The target is an Activator of Hsp90 ATPase 1 family protein from Bacteroidota.

Target sequence: MCMKNQTKITAEPGRQELFITREFEAPPEMVFKAFTIPEWLAQWMLPAEQNMRVDFMDYKTGGSYRFILSNINGRDIGIFGVVHEVSAPERIIRTFEYEGLPERGHLALEKTVFETLPGERTKVTIQFICESVEYRDGLVNSGMEKHTSESHKKLDELLAKSNATN

Starting binder sequence: MLEKLKERLRERMPDEDVKVLGILQIFGNDNAIITYNGKLLIVQIADEDENIDDDSDEMVDRAVDKIIKAIEKQ

Backbone model:
Amino acid sequence: MCMKNQTKITAEPGRQELFITREFEAPPEMVFKAFTIPEWLAQWMLPAEQNMRVDFMDYKTGGSYRFILSNINGRDIGIFGVVHEVSAPERIIRTFEYEGLPERGHLALEKTVFETLPGERTKVTIQFICESVEYRDGLVNSGMEKHTSESHKKLDELLAKSNATN
Amino acid sequence: MLEKLKERLRERMPDEDVKVLGILQIFGNDNAIITYNGKLLIVQIADEDENIDDDSDEMVDRAVDKIIKAIEKQ
Repeated sequence: MCMKNQTKITAEPGRQELFITREFEAPPEMVFKAFTIPEWLAQWMLPAEQNMRVDFMDYKTGGSYRFILSNINGRDIGIFGVVHEVSAPERIIRTFEYEGLPERGHLALEKTVFETLPGERTKVTIQFICESVEYRDGLVNSGMEKHTSESHKKLDELLAKSNATN
Repeated sequence: MLEKLKERLRERMPDEDVKVLGILQIFGNDNAIITYNGKLLIVQIADEDENIDDDSDEMVDRAVDKIIKAIEKQ
């Protein structure tokens, strides 16, 4: 078997949205845990040589979250937002904003959907809806695909270990 | 680097509505976060292997050129 799950980014020219899709070898309940439990999320969300810490993560309608992203050679970056929906194990809807700018309001809407696939597998689709085409293009052109693909490979490893112990 | 970017952009685009909001490491790369006519742009100015604290004229000029190029694609 030479199949490998791949992270794919789809961003039609001139649109404010992008889609990240990836299949995982675990059922939706387990993949959803990896996106919603702080200790799991911190293990995979960033590629090697970067660290993520959950400051707070109140995942419910009207809740909020703040994550701290650290690079070994760089300054910490905060990301934060407001939670619109957490429907286990199917969907998460939240806003996304970078911390530390002198002005507020430059955000994206992030929708994550977890779909059951045959064979105890899951398809994850993340839709980012940005405030402008320029913002969307900036994310894509800043190394999003490589960065996200590396993180998803770490998630594969986490899921494989957790699935084996269940 | 941030203050030099602001200074150099004012010199090269004195009549444009351009602001440099900051430099953030996004997806492992250093990015200038700017607004142009009120719209946010994210412009990669260094990769993770480069020293963003090197604010030599050469490094600043390259970063400014990337920002201007991104603006010109509007």

All structures and binding effects here are model predictions, and experiments might show something different.

The first mutant changes binder Asn31 to Lys, Leu40 to Arg and Glu48 to Pro. In the starting design, Asn31 on the second strand hydrogen-bonds to target Ser142, Leu40 on the third strand rests against target His106 and Tyr135, and loop residue Glu48 has no consistent partner. The combination is predicted to be very harmful, and the starting design remains the incumbent, or best so far. The model finds no reliable binding arrangement. A charge in place of the packed leucine could be responsible, but the three effects cannot be separated.

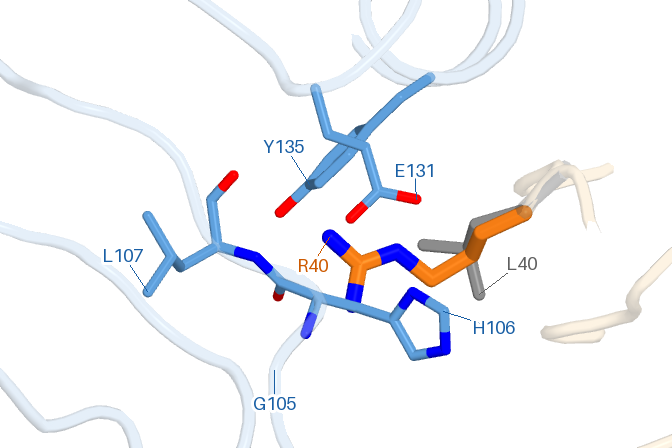
Binder Leu40 to Arg, overlaid on the earlier pose near target His106 and Tyr135, with the old side chain gray, the new one orange and target residues blue. Here and below, any dashes link polar atoms that lie close in one sampled model; the description keeps to bonds found in a majority of the models.

Ile23 to Trp alters a position on the binder's first strand that only grazes target Arg75. This mutant is much less likely to bind, by the model, and cannot be placed on the target with any certainty. The faint original contact does not explain so large an effect, though there may be no room for an indole ring.

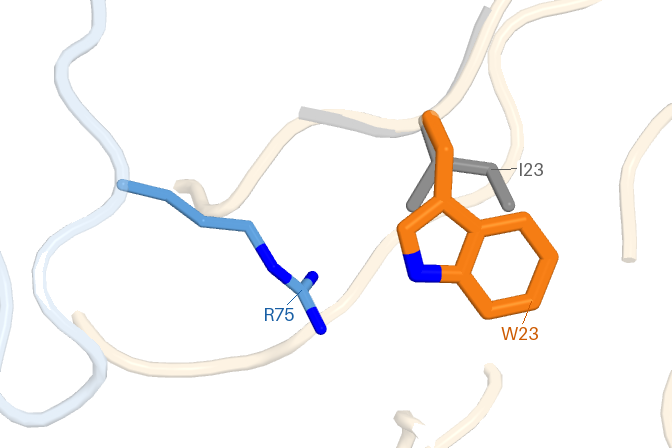
Binder Ile23 to Trp, beside target Arg75.

Three neighboring binder residues change together: Gln25 to Met, Ile26 to Ala and Phe27 to His. Gln25 hydrogen-bonds to target Asn71, Ile26 leans on target Tyr98, and Phe27 reaches from a loop to target Leu139, Ser142, Gly143, Met144 and His147. The calculation strongly disfavors this mutant, and no convincing complex forms. It gives up an amide, shortens a hydrophobic side chain and makes a ring more polar, any of which might be costly.

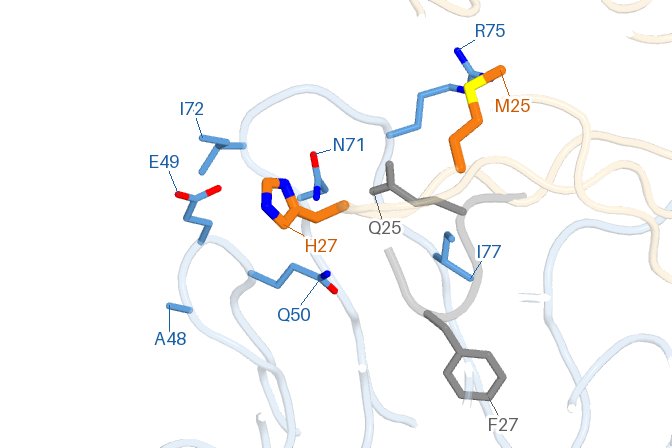
Binder Phe27 to His and Gln25 to Met, overlaid on the earlier pose near target Gln50, Asn71 and Ile77.

On the binder's first strand, Leu21 to Arg replaces a side chain that lies against target Pro102 and Glu103. The modelled interaction gets stronger, and this mutant becomes the incumbent. Arg21 keeps the proline contact and takes over a salt bridge to Glu103 from binder Lys19. Arginine plausibly suits this target loop because it offers both a hydrocarbon stem for the proline and a positive tip for the acid. Nearby packing shifts too, with binder Leu24 trading target Tyr98 for Gly100 and binder Ile33 reaching Pro102.

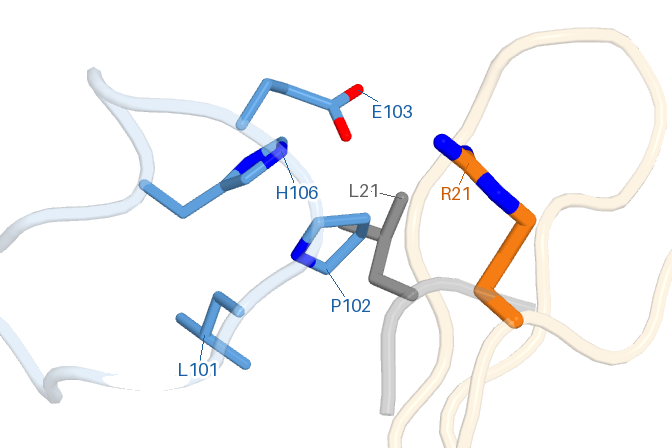
Binder Leu21 to Arg, with target Leu101, Pro102, Glu103 and His106.

The next mutant combines binder Arg21 to Met, Asn31 to Tyr and Leu40 to Met. Arg21 engages target Pro102 and Glu103, Asn31 bonds to target Ser142, and Leu40 now sits among target Leu101, Pro102, His106 and Tyr135. It underperforms badly in silico and is dropped. With no dependable structure to inspect, the lost charge, the bulky tyrosine and the more flexible side chain at position 40 all remain possible causes.

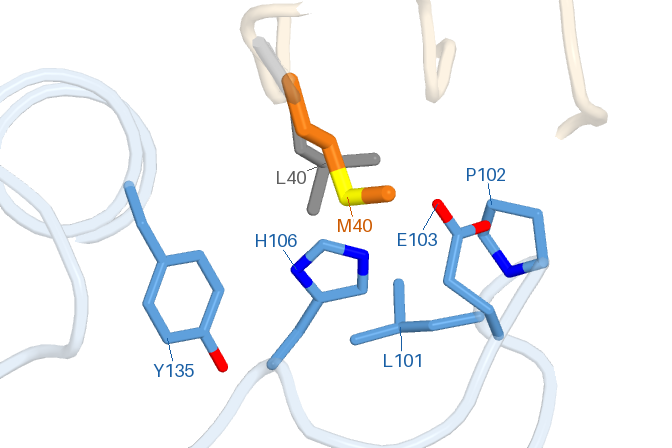
Binder Leu40 to Met, overlaid on the earlier pose among target Leu101, Pro102, His106 and Tyr135.

Another set of binder substitutions is Asn31 to Ser, Thr35 to Lys and Ile42 to Val. Asn31 supplies its hydrogen bond to target Ser142, Thr35 on the second strand makes no lasting contact, and Ile42 on the third lies against target Tyr135 and Gly138. The set is predicted to be helpful, and all three join Arg21 in the new incumbent.

Lys35 lies along target Pro102 and forms the salt bridge to Glu103, which Arg21 gives up. Val42 keeps the isoleucine's partners, Ser31 only brushes Ser142, and binder Lys39 loses a salt bridge to target Glu134. The new lysine contacts are an appealing explanation, but no mutant tests that substitution alone.

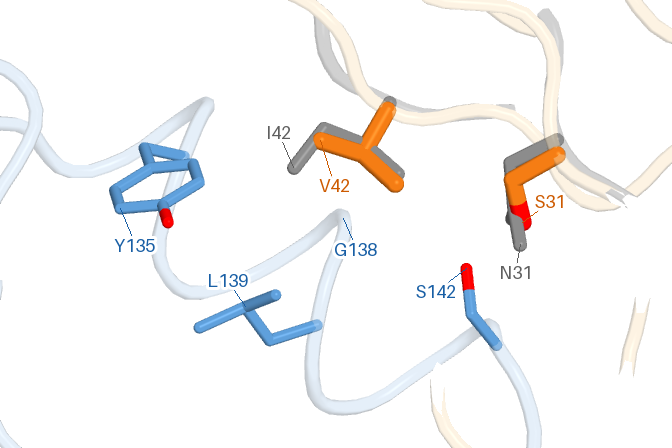
Binder Ile42 to Val and Asn31 to Ser, with target Tyr135, Gly138, Leu139 and Ser142.

Arg21 to Leu restores the binder's original residue, now in a setting where the arginine rests on target Pro102 without a salt bridge. The modelled interaction gets weaker, so Arg21 stays. Leu21 touches target Pro102 and Glu103, but binder Ile33, Lys35 and Leu40 all lose their packing against Pro102. This suggests that arginine contributes more than a single ion pair, perhaps by influencing how its neighbors sit on the loop or by adding positive charge near Glu103.

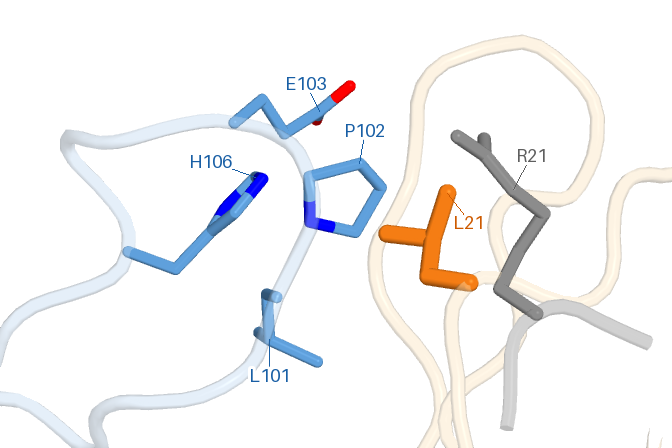
Binder Arg21 to Leu, with target Leu101, Pro102, Glu103 and His106.

Leu40 to Ser puts a small polar residue where the binder meets target Pro102, His106 and Tyr135. By the model, binding becomes far less likely. Serine makes only glancing contacts around His106 and Tyr135, and binder Lys35 loses both target Pro102 and Glu103. Because the substitution is made alone, it points to the leucine itself, which probably fills a hydrophobic space between the target's loop and helix.

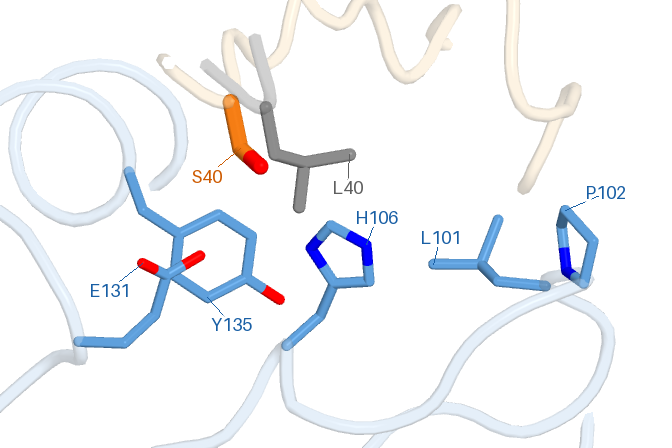
Binder Leu40 to Ser, with target Pro102, His106, Glu131 and Tyr135.

Binder Ile26 to Val, Gly28 to Leu and Leu40 to Phe are made together. Ile26 contacts target Tyr98, loop residue Gly28 skims target Gln50, Asn71 and His147, and Leu40 occupies its site by Pro102, His106 and Tyr135. The mutant is heavily disfavored by the calculation. Val26 now meets target Ser142, Leu28 reaches target Pro47, Lys146 and His147, and Phe40 lies against target Leu101, His106 and Tyr135. Meanwhile, binder Phe27 loses its packing on Ser142. The larger side chains may push the binder out of its preferred seating despite the new contacts, although no single substitution can be blamed.

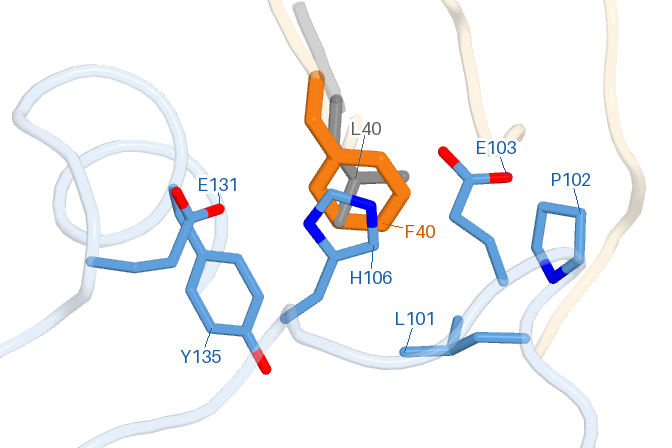
Binder Leu40 to Phe, with target Leu101, Pro102, His106 and Tyr135.

With Leu40 to Val, the binder presents a shorter, still hydrophobic side chain where leucine touches target Pro102, His106 and Tyr135. The modelled interaction gets much weaker. Valine retains only His106, and new salt bridges from binder Arg21 to target Glu103 and binder Lys39 to target Glu134 do not compensate. Hydrophobicity alone seems insufficient here, since spanning the site apparently takes leucine's length and shape.

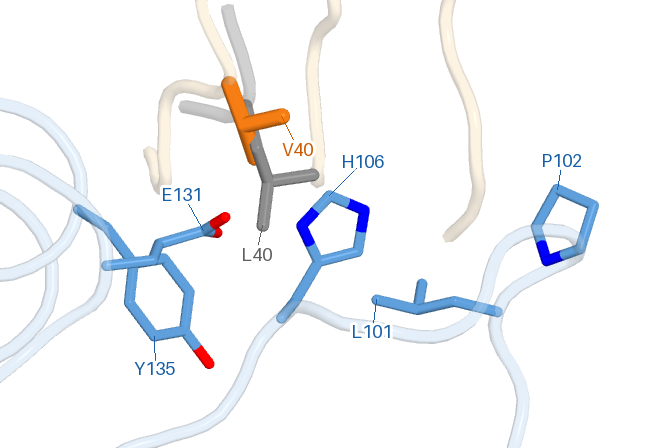
Binder Leu40 to Val, with target Pro102, His106, Glu131 and Tyr135.

Gly28 to Ala adds a methyl group to the binder loop where it passes lightly over target Gln50, Asn71 and His147. The substitution is predicted to be severely harmful. Alanine still grazes Gln50 and His147, and polar contacts even appear elsewhere, so the contacts do not account for the result. The turn beside binder Phe27 may need glycine's backbone freedom or its lack of a side chain, which would also fit the mutant carrying Leu28.

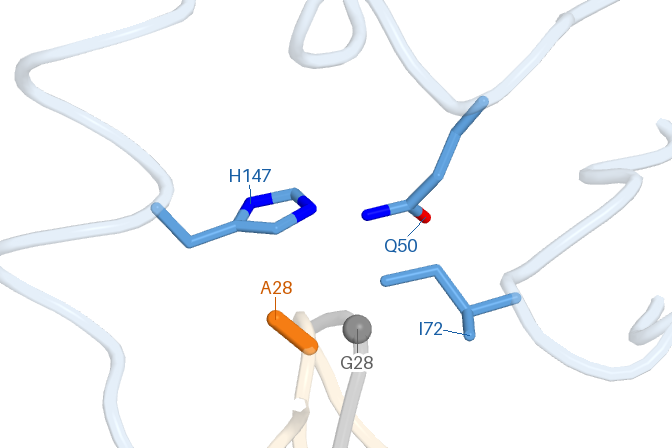
Binder Gly28 to Ala, with target Gln50, Ile72 and His147.

On the binder's third strand, Gln44 to Leu replaces an amide side chain that rests against target Ser142. The change is predicted to be harmless but brings no clear gain, so the incumbent keeps Gln44. Leucine makes the same contact, suggesting that this position does not depend on the amide.

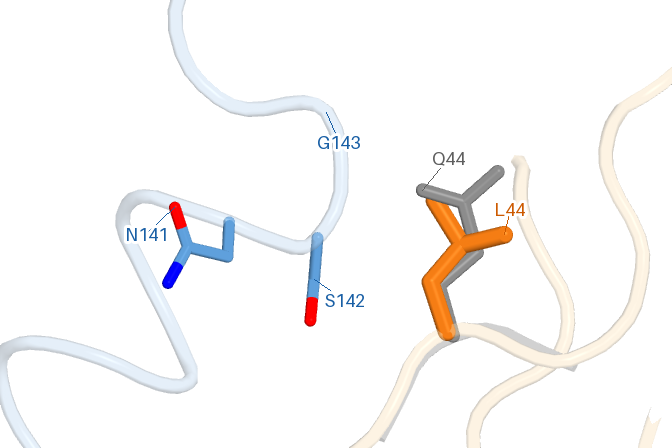
Binder Gln44 to Leu, with target Asn141, Ser142 and Gly143.

A further mutant carries binder Phe27 to Val, Leu41 to Ala and Asp53 to Pro. Phe27 nestles against the target stretch from Leu139 to His147, Leu41 touches target Glu134, and loop residue Asp53 forms a salt bridge with target Arg75. In silico, it underperforms the incumbent by a wide margin and yields no trustworthy bound structure. Loss of the aromatic ring is a plausible cause, but so are the trimmed leucine and the exchange of a paired charge for proline.

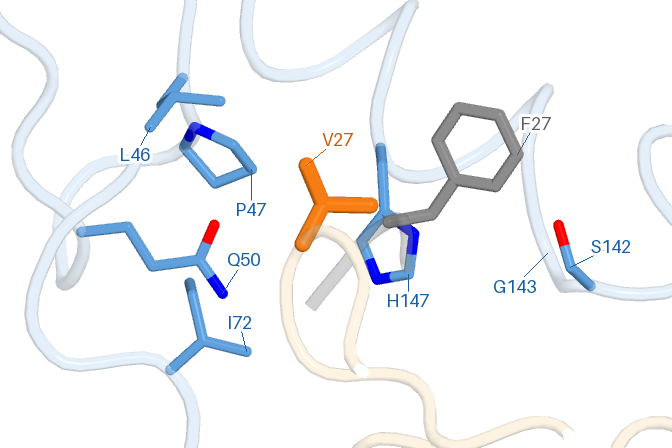
Binder Phe27 to Val, with target Gln50, Ser142, Gly143 and His147.

Binder Phe27 to Asp comes with Asp30 to Asn and Ile33 to Thr. Besides the ring's site around target Met144 and His147, these affect a salt bridge from Asp30 to target Arg75 and the packing of Ile33 against target Leu101 and Pro102. The calculation sharply disfavors the combination and settles on no clear binding mode. Making two hydrophobic contacts polar while neutralizing a charge probably removes several supports at once, though their shares are unknown.

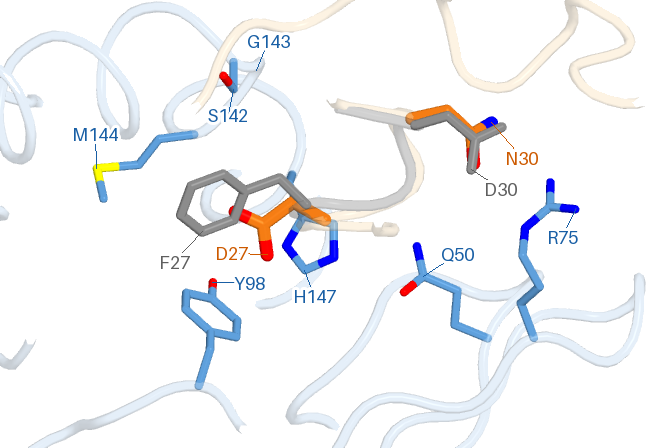
Binder Phe27 to Asp and Asp30 to Asn, overlaid on the earlier pose near target Arg75, Met144 and His147.

Arg21 to Trp places a large aromatic group where the binder's arginine lies on target Pro102. This mutant is less likely to bind, by the model. Tryptophan covers more of the target, touching Pro102, Glu103 and His106, but like leucine it is uncharged. Both results fit a preference for positive charge near the loop's glutamate over additional packing.

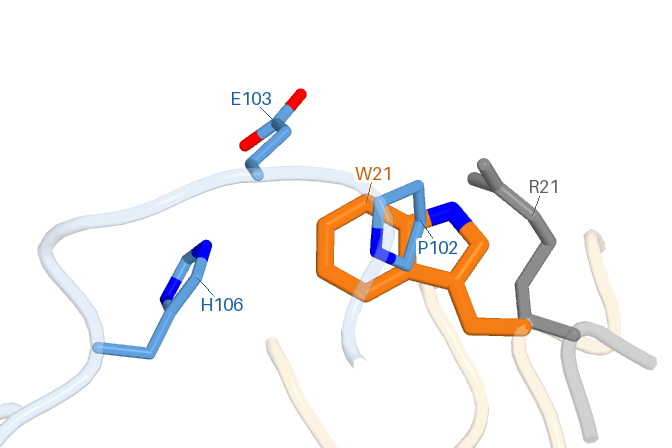
Binder Arg21 to Trp, with target Pro102, Glu103 and His106.

Asn29 to His changes a residue on the binder's second strand that hydrogen-bonds to the backbone of target Ser142. The modelled interaction becomes far weaker, and the incumbent stands. Histidine makes only faint contact with Ser142, while farther away binder Ile33 and Lys35 lose target Pro102 and the Lys35 salt bridge breaks. The ring probably cannot reproduce the amide's bonding geometry, and the binder may shift as a result.

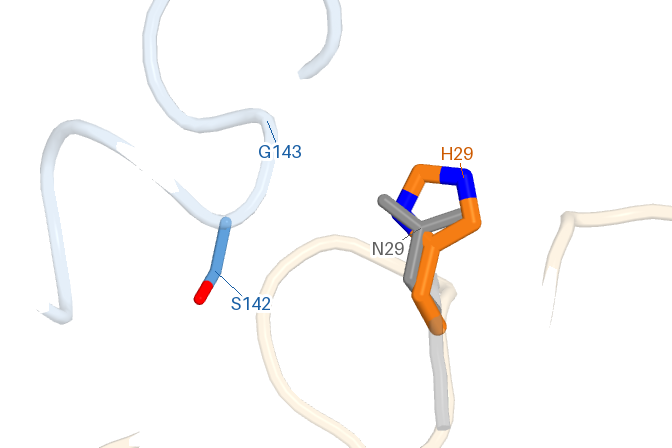
Binder Asn29 to His, with target Ser142 and Gly143.

The best design overall carries Leu21 to Arg, Asn31 to Ser, Thr35 to Lys and Ile42 to Val. It greatly outperforms the starting design in silico, and its interface is predicted with confidence.

Final binder sequence: MLEKLKERLRERMPDEDVKVRGILQIFGNDSAIIKYNGKLLVVQIADEDENIDDDSDEMVDRAVDKIIKAIEKQ

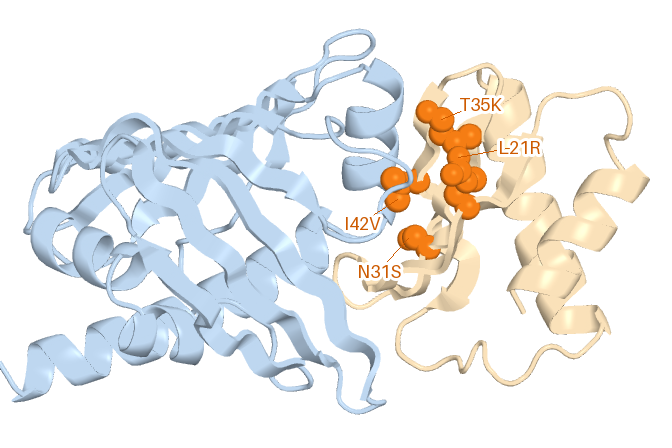
The whole final complex, with the target pale blue, the binder pale orange and side chains that differ from the start as orange spheres.

Against this target, the predictions favor long, positively charged side chains facing the loop at Pro102 and Glu103. Binder Arg21 is preferred over leucine or tryptophan, and Lys35 supplies the salt bridge, although its benefit is seen only together with Ser31 and Val42. They also favor leucine at binder position 40 to span target Pro102, His106 and Tyr135, glycine at position 28, and asparagine at position 29 to bond with the backbone of target Ser142.

The modelled interface further rests on binder Phe27 against the target stretch from Leu139 to His147, on hydrophobic binder Leu24, Ile26 and Ile33 along target Tyr98 to Pro102, and on polar pairings of binder Gln25 with target Asn71 and binder Asp30 and Asp53 with target Arg75. None of these is tested alone, but every mutant that replaces Phe27 is strongly disfavored. Binder position 44 accepts either glutamine or leucine. The predictions argue against shortening Leu40, adding bulk at positions 23 or 28, replacing the Asn29 amide with histidine, or assuming that extra contacts mean a better fit.